The target is a FeoA family protein from Chloroflexales.

Target sequence: MHSHNTLPLMFVGQGVRARLVGISGSQRTAHRLAELGFVPGVELSVVADSGSALMVAVGDTRLALGYPLAQALLVAVLEKGAS

Starting minibinder: GVDVDKALKVDNVSDKVKNRVKEVLEESFKKDPALGKAVGRVELINDGDDPDSKNIYLIFLVINLSSKFKPSQAKAVLDLIEKIKKAIEEALAQ

Modelled complex:
């Protein structure tokens, strides 16, 4: 019904809005990202994808991240009918 | 102005790997000063059991963006991640 649409951020299409569900990496990684506003529930979007790294946006913050980290970020795609 | 010593933060990463990554960042920002202004912080985390582990290196860059971020700047930033990955691999192979 819900929560079954969770997938790694690396598989989210460019320009698609998504909501962070969780981080499957270590607590050290989760803490660093939380300091930048990357906490469960935040809306984010994929801005660019080079095939080995991803640029994402949360509010006014931009991160460029390698694919191992992009795989650790679990998101749910936002399905409001306008995307 | 980019001070790589202040911009590069590492966790569970040996001095050998950190120093090689620092060199790559310094070279990259010298060749492309706009890249150095765009990148505010570089985080390198080894999620392995010790700093000499080669199995789990997580890389992310925090971007200092003005309102005029261009597609070519995005490519240069993303390409920097690949350069950092290669620097880590080279340092670990020695």
């Amino acid at each position: 019904m819900h929560s079954h649409n969770t997938l790694p951020l690396m598989f989210v299409g460019q320009g698609v809005r998504a909501r962070l569900v969780g981080i499957s990496g270590s607590q050290r990684t989760a803490h660093r990202l939380a300091e930048l506003g990357f906490v469960p529930g935040v809306e984010l979007s994929v801005v660019a994808d080079s095939g080995s790294a991803l640029m994402v946006a949360v509010g006014d913050t931009r991160l460029a991240l390698g694919y191992p980290l992009a795989q650790a970020l679990l998101v749910a795609v936002l399905e409001k009918g306008a995307s | 102005g980019v001070d790589v010593d202040k911009a590069l933060k590492v966790d569970n990463v040996s001095d050998k790997v950190k120093n090689r990554v620092k060199e790559v960042l310094e070279e990259s920002f010298k060749k492309d000063p706009a890249l150095g202004k765009a990148v505010g912080r570089v985080e390198l985390i080894n999620d392995g059991d010790d700093p000499d582990s080669k199995n789990i290196y997580l890389i992310f860059l925090v971007i200092n963006l003005s309102s005029k971020f261009k597609p070519s700047q995005a490519k240069a930033v993303l390409d920097l991640i690949e350069k950092i990955k290669k620097a880590i691999e080279e340092a670990l192979a020695q």

All structures and binding effects here come from computation rather than experiment.

Trial 1, D47P/F60M/L78Q, ranks far worse than the starting design, our first baseline. In that baseline, the binder's D47 hydrogen-bonds to target S26 and pairs with R28, while binder F60 and L78 cover largely nonpolar patches. Proline removes the charge and glutamine makes a greasy contact polar, but the variant cannot be placed reliably, so the cause stays uncertain.

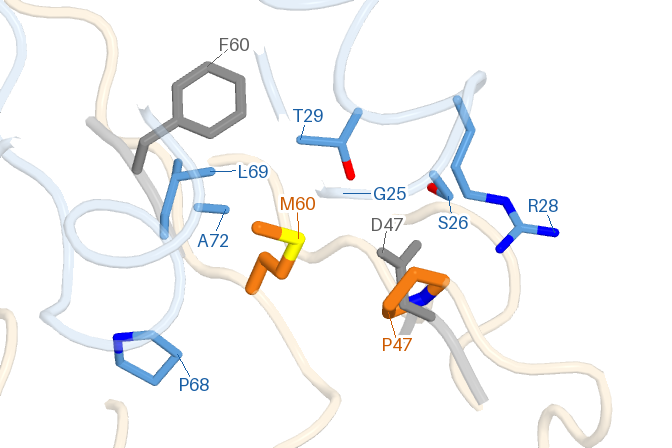
F60M and D47P laid onto the earlier pose, with old side chains gray, new ones orange and target residues, including S26, R28 and L69, blue. Throughout, dashed lines are the polar contacts of just the one model drawn; only those that persist from model to model count as bonds in the text.

Trial 2, I59E/F60I/A74E, is expected to reduce affinity sharply. On the binder's third strand, position 59 loses its backbone hydrogen bond to target G66, and position 60 leaves a cluster of target leucines. E74 still meets target M55, now bringing a charge to a nonpolar neighbor. Any of these could contribute.

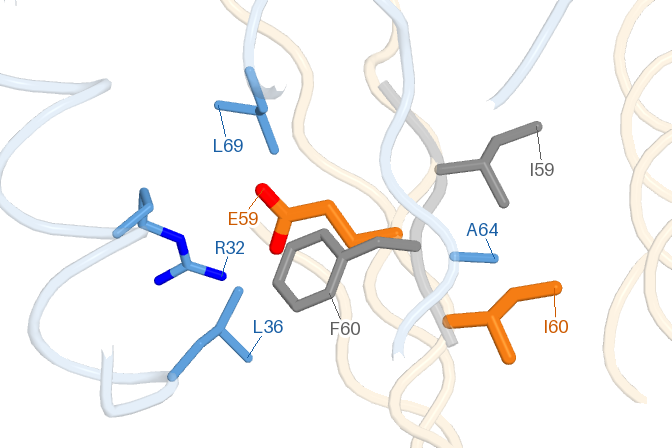
F60I and I59E near target R32, L36, A64 and L69, with the old binder overlaid on the new pose.

In trial 3, L58D/F60I/V62A ranks lower. Binder position 58 lets go of target T29, P68 and L69, I60 keeps only L69, and the small A62 no longer reaches target L36. The strand's backbone pairing also slips by two residues. Removing so much nonpolar surface at once probably loosens the fit.

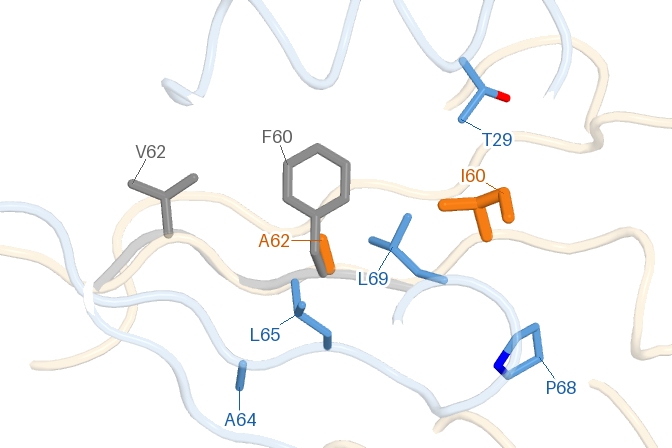
F60I and V62A beside target A64, L65 and L69, with the old binder overlaid on the new pose.

Trial 4 makes one substitution, L58M, and is predicted to improve binding. The loop leucine rests against target T29, P68 and L69, whereas methionine finds no lasting partner, and binder F60 loses target L63. These losses do not explain the gain, though F60 now occupies the patch the leucine has left. L58M joins the baseline.

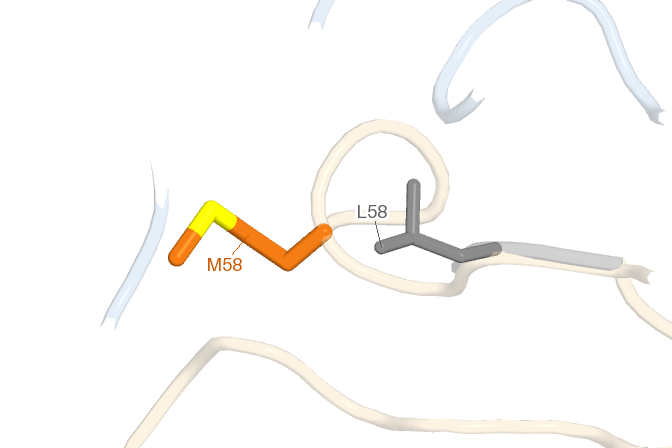
L58M with the old binder overlaid on the new pose and no target residue near enough to draw.

With E43I/I81G, trial 5 ranks much lower. On the binder's second strand, I43 stays against target L36 but cannot keep glutamate's salt bridge to R32. On its third helix, G81 gives up target A53, A64 and L65, and the binder shifts. Glycine may also weaken the helix, although the two substitutions are not separated here.

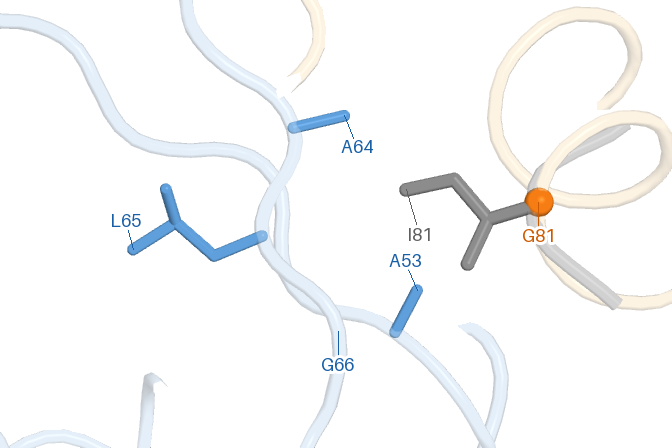
I81G beside target A53, A64, L65 and G66.

Trial 6, F60P, is predicted to impair binding severely. The baseline's phenylalanine spans target T29, P68, L69 and A72, while proline reaches only L69. Proline also lacks a backbone NH and suits strands poorly, so both lost coverage and backbone strain are plausible causes.

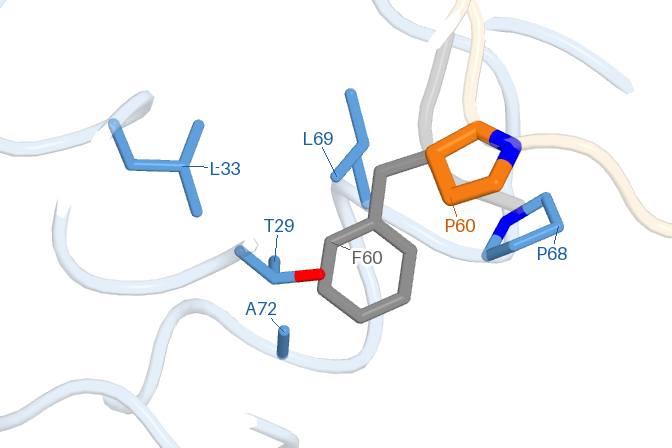
F60P among target T29, L33, P68, L69 and A72.

F60I alone, in trial 7, leaves predicted binding about the same. Isoleucine keeps target L69 and trades the ring's other partners for target L33, L36 and L65. A branched, strand-friendly hydrophobe can apparently find a comparable seat in this background. The baseline keeps F60.

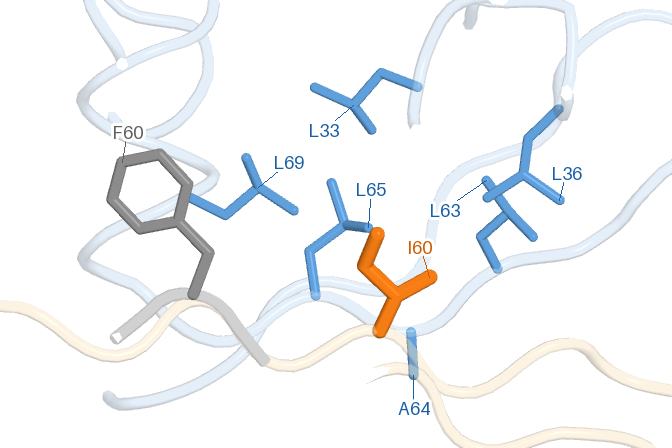
F60I among target L33, L36, L65 and L69, with the old binder overlaid on the new pose.

Trial 8, V62L/L65E, ranks worse. Binder V62 ordinarily nestles among target L36, L63 and L65, while the binder's own L65 lies against target M55 and R62. In the variant the pose moves: L62 takes over those two partners, including the backbone bond to R62, and E65 disengages. The larger leucine may fit the valine's site poorly, or glutamate may be unwelcome beside methionine.

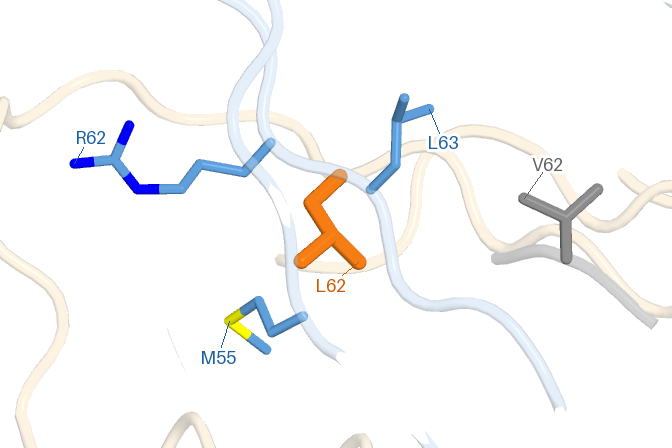
V62L near target M55, R62 and L63, with the old binder overlaid on the new pose.

For trial 9, D47E/V62R is expected to reduce affinity greatly. The binder's short aspartate hydrogen-bonds to target T29 and to both the backbone and side chain of S26. Glutamate carries the same charge but retains only the T29 bond, suggesting that length matters. Meanwhile, the new arginine brings charge into a leucine-rich site and holds only target L63.

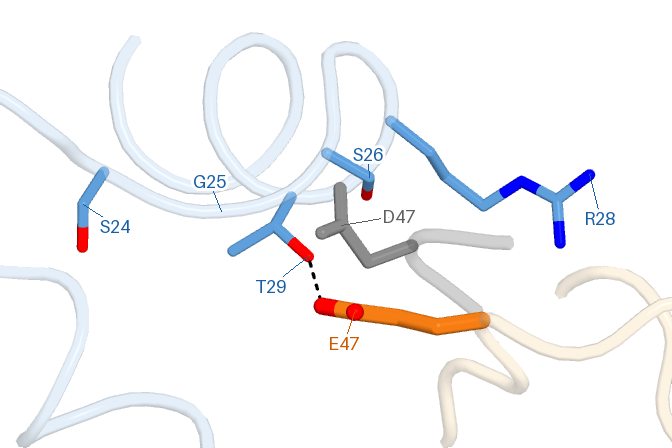
D47E next to target G25, S26, R28 and T29.

Trial 10 combines E26K/E43I/N64V and ranks higher. Binder position 26, on the first helix, has no stable target contact either way. I43 keeps target L36 without the R32 salt bridge, and V64 only grazes target T61, R62 and L63, where asparagine leaned on L63. The contacts offer no clear explanation, though isoleucine and valine both favor strands and might steady the sheet. All three substitutions enter the baseline.

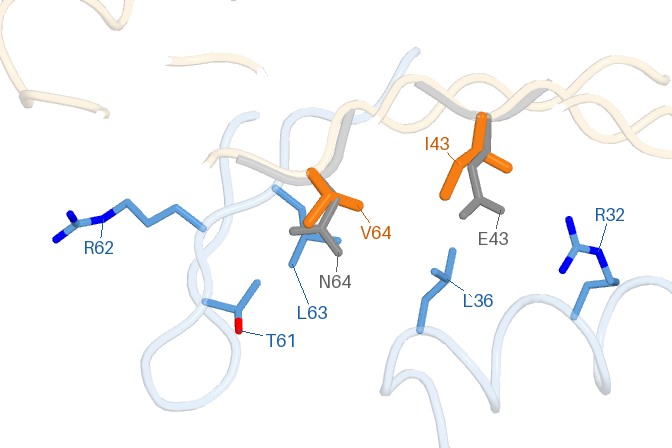
N64V and E43I with target R32, L36, T61, R62 and L63.

In trial 11, R41A/F60I is predicted to impair binding. Binder position 41 engages no target residue before or after. I60 holds only target L69, without the extra leucines it finds in trial 7, and binder I45 exchanges target L33 for R32. Isoleucine's fit may depend on its surroundings, but an indirect effect of R41A is also possible.

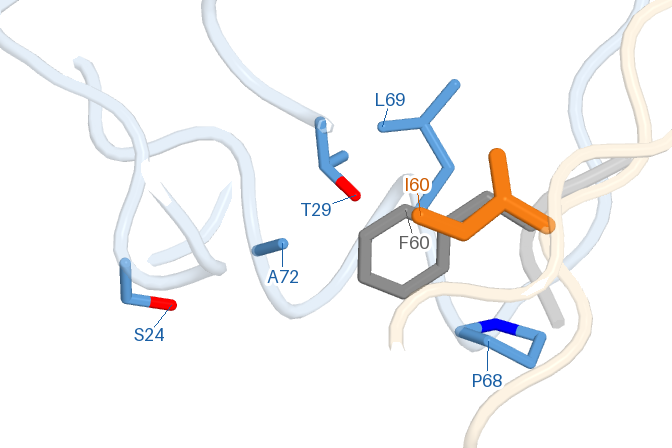
F60I facing target T29, P68, L69 and A72.

Trial 12, F60G/L61Q/L65Q, ranks far below the baseline. Along the binder's third strand, G60 scarcely reaches target L69, and Q61 loses the backbone bond to target G66. Q65 preserves its bond to target R62 but drops M55. Stripping hydrophobic side chains while adding a flexible glycine probably undermines both packing and strand pairing.

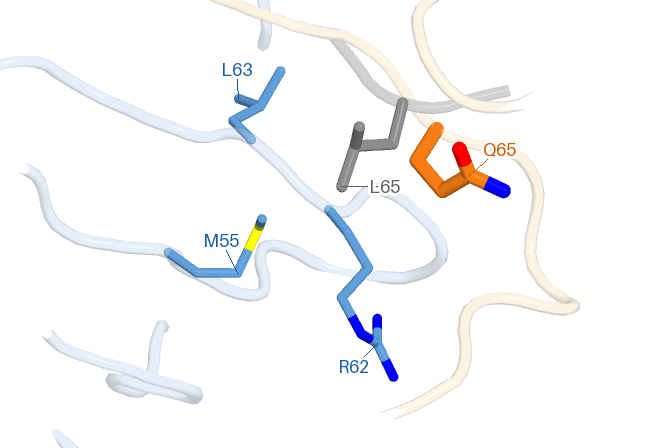
L65Q beside target M55, R62 and L63.

D49S/V77F, trial 13, also ranks far worse. Binder loop position 49 has no persistent partner in either form. F77 touches target M55 as valine does, but the binder shifts and its F60 loses target T29 and P68. The bulky ring may wedge the helix outward, though D49S could share responsibility.

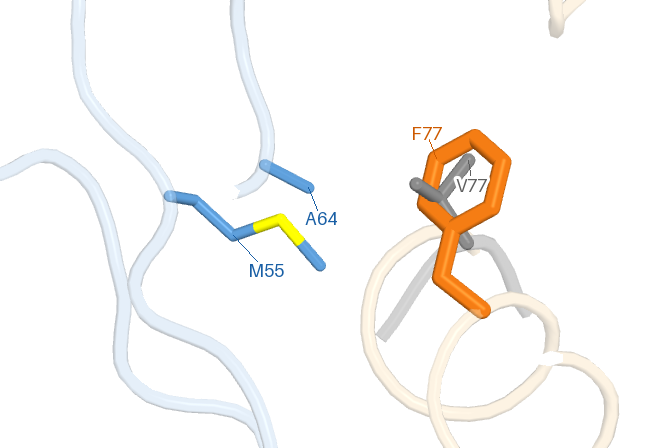
V77F near target M55 and A64.

Trial 14, D50S/I81A, is expected to enhance affinity. Binder position 50 stays out of steady contact, and A81 merely brushes target A53, where isoleucine covered A53, A64 and L65. Elsewhere, binder I63 gains packing against target A64, and binder V64 against target L63. A small, helix-friendly alanine may let the strand settle closer, although its effect is not isolated. Both substitutions are carried forward.

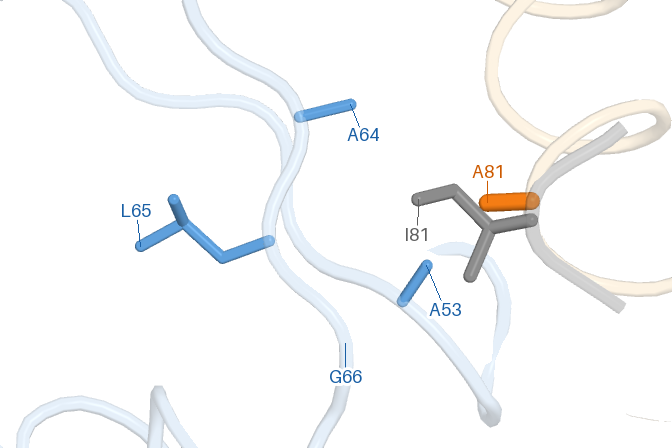
I81A facing target A53, A64, L65 and G66.

In trial 15, N12Y/R41L ranks level with the baseline. Tyrosine lies against target R28 just as the loop asparagine does, and binder position 41 remains without a partner. The added nonpolar surface appears to buy nothing, and neither substitution is kept.

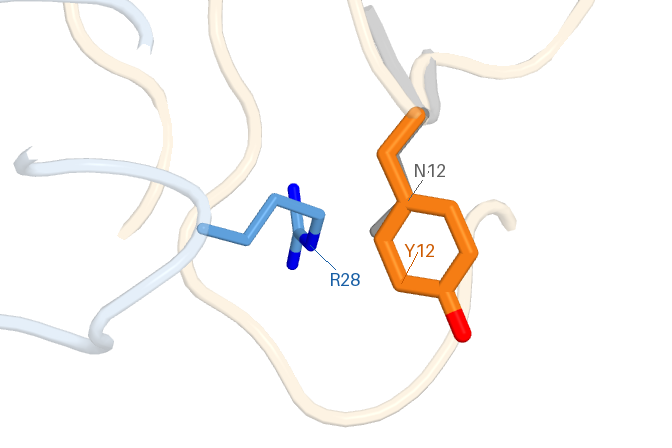
N12Y next to target R28.

Trial 16, I63L/L78N, makes little difference to predicted affinity. Binder L63 preserves the backbone bond and packing with target A64. On the helix, L78 covers target S50, A53, L54 and M55, whereas asparagine hydrogen-bonds to the target backbone at S50, S52 and A53. Those bonds may offset the lost hydrophobic contact. The baseline stands.

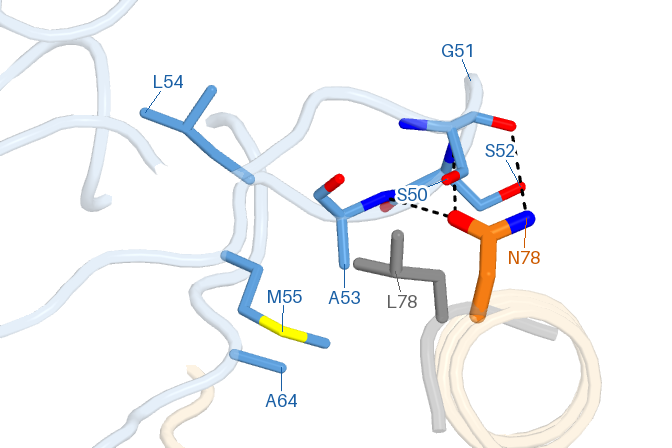
L78N alongside target S50, S52, A53, L54 and M55.

With F60I/A74I/A81G, trial 17 ranks lower. I74 maintains contact with target M55, while G81 loses alanine's light touch on target A53. The pose shifts, I60 pairs with target A64 instead of covering the ring's patch, and binder L61 loses its bond to target G66. The altered strand alignment may be the cost, but no single substitution can be blamed.

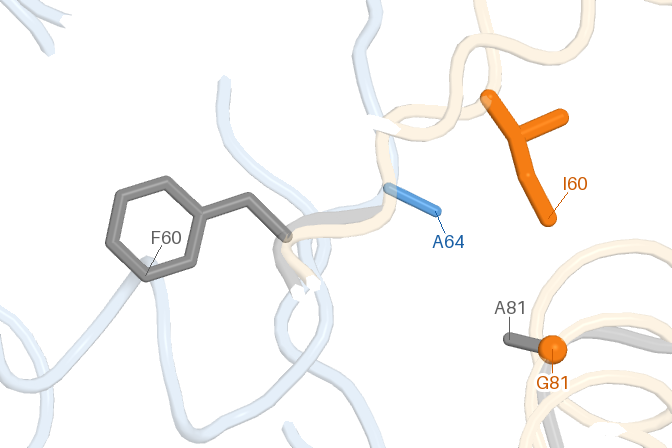
F60I and A81G near target A64, with the old binder overlaid on the new pose.

Trial 18, L65I, ranks about the same. Isoleucine retains the packing on target M55 and R62 and the backbone bond to R62, and adds target L63. Either aliphatic side chain seems to suit this end of the strand. Leucine stays in the baseline.

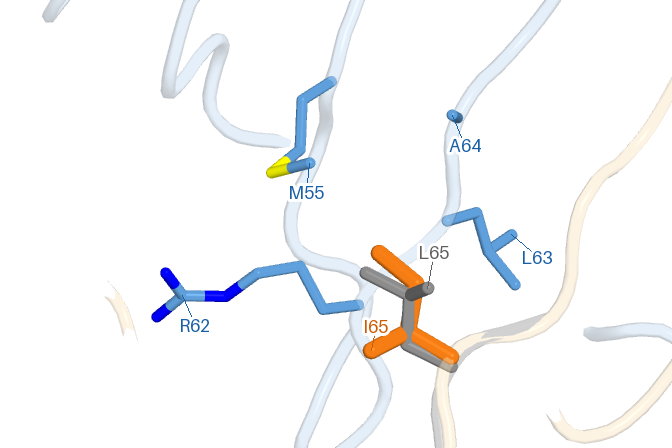
L65I with target M55, R62, L63 and A64.

In trial 19, F60I/F69W/L78I is predicted to impair binding heavily. I60 is reduced to target L69 alone, W69 keeps phenylalanine's partners, target M55 and R62, and I78 loses target L54. Binder L65 and A74 also come away from M55. Crowding by tryptophan, a poorer helix residue at 78 and thinner coverage at 60 could each play a part.

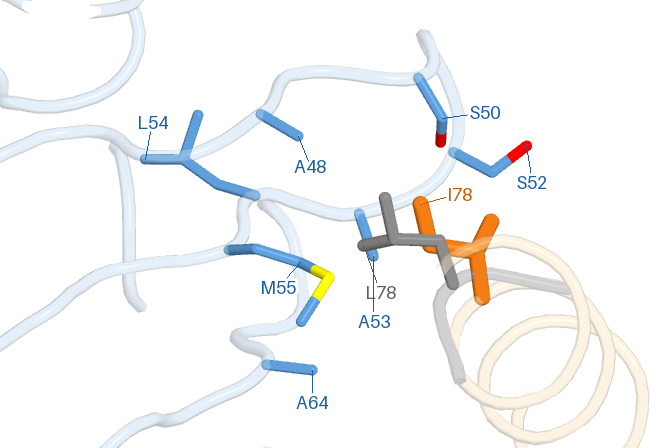
L78I near target S50, A53, L54 and M55.

The best design is the one from trial 14, carrying E26K/E43I/D50S/L58M/N64V/I81A. It ranks far better than the start, and its interface is predicted with confidence.

Final sequence: GVDVDKALKVDNVSDKVKNRVKEVLKESFKKDPALGKAVGRVILINDGDSPDSKNIYMIFLVIVLSSKFKPSQAKAVLDLAEKIKKAIEEALAQ

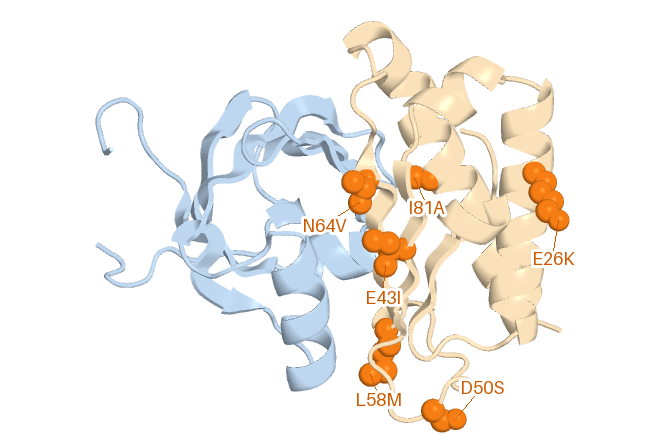
The whole final complex, with the target pale blue, the binder pale orange and side chains that differ from the start as orange spheres.

Against this target, the predictions favor a binder strand whose positions 61, 63 and 65 pair with the backbone of target G66, A64 and R62. Hydrophobic side chains accompany that pairing. Binder F60 spreads across target T29, L33, P68, L69 and A72. Isoleucine matches it when tried alone, but every combination containing F60I ranks lower. A compact valine at binder position 62 suits the target's leucine cluster, and leucine or isoleucine at 65 covers target M55 and R62.

On one flank, the models favor a short aspartate at binder position 47 for hydrogen bonds to target S26 and T29, with binder D11 pairing with target R28 and R32, and binder I43 and I45 against the target helix. On the other, binder F69, A74, V77 and L78 surround target M55. Position 78 also appears to accept an asparagine that bonds to the backbone, and alanine is enough at 81.

The things to avoid are proline at binder position 60 and, judging from combined substitutions, glycine at 60 or 81, charged residues at the strand's hydrophobic sites, a bulky ring at 77 and replacement of D47. The predicted gains all come from substitutions at the margins of the interface or away from it, with its central side chains retained.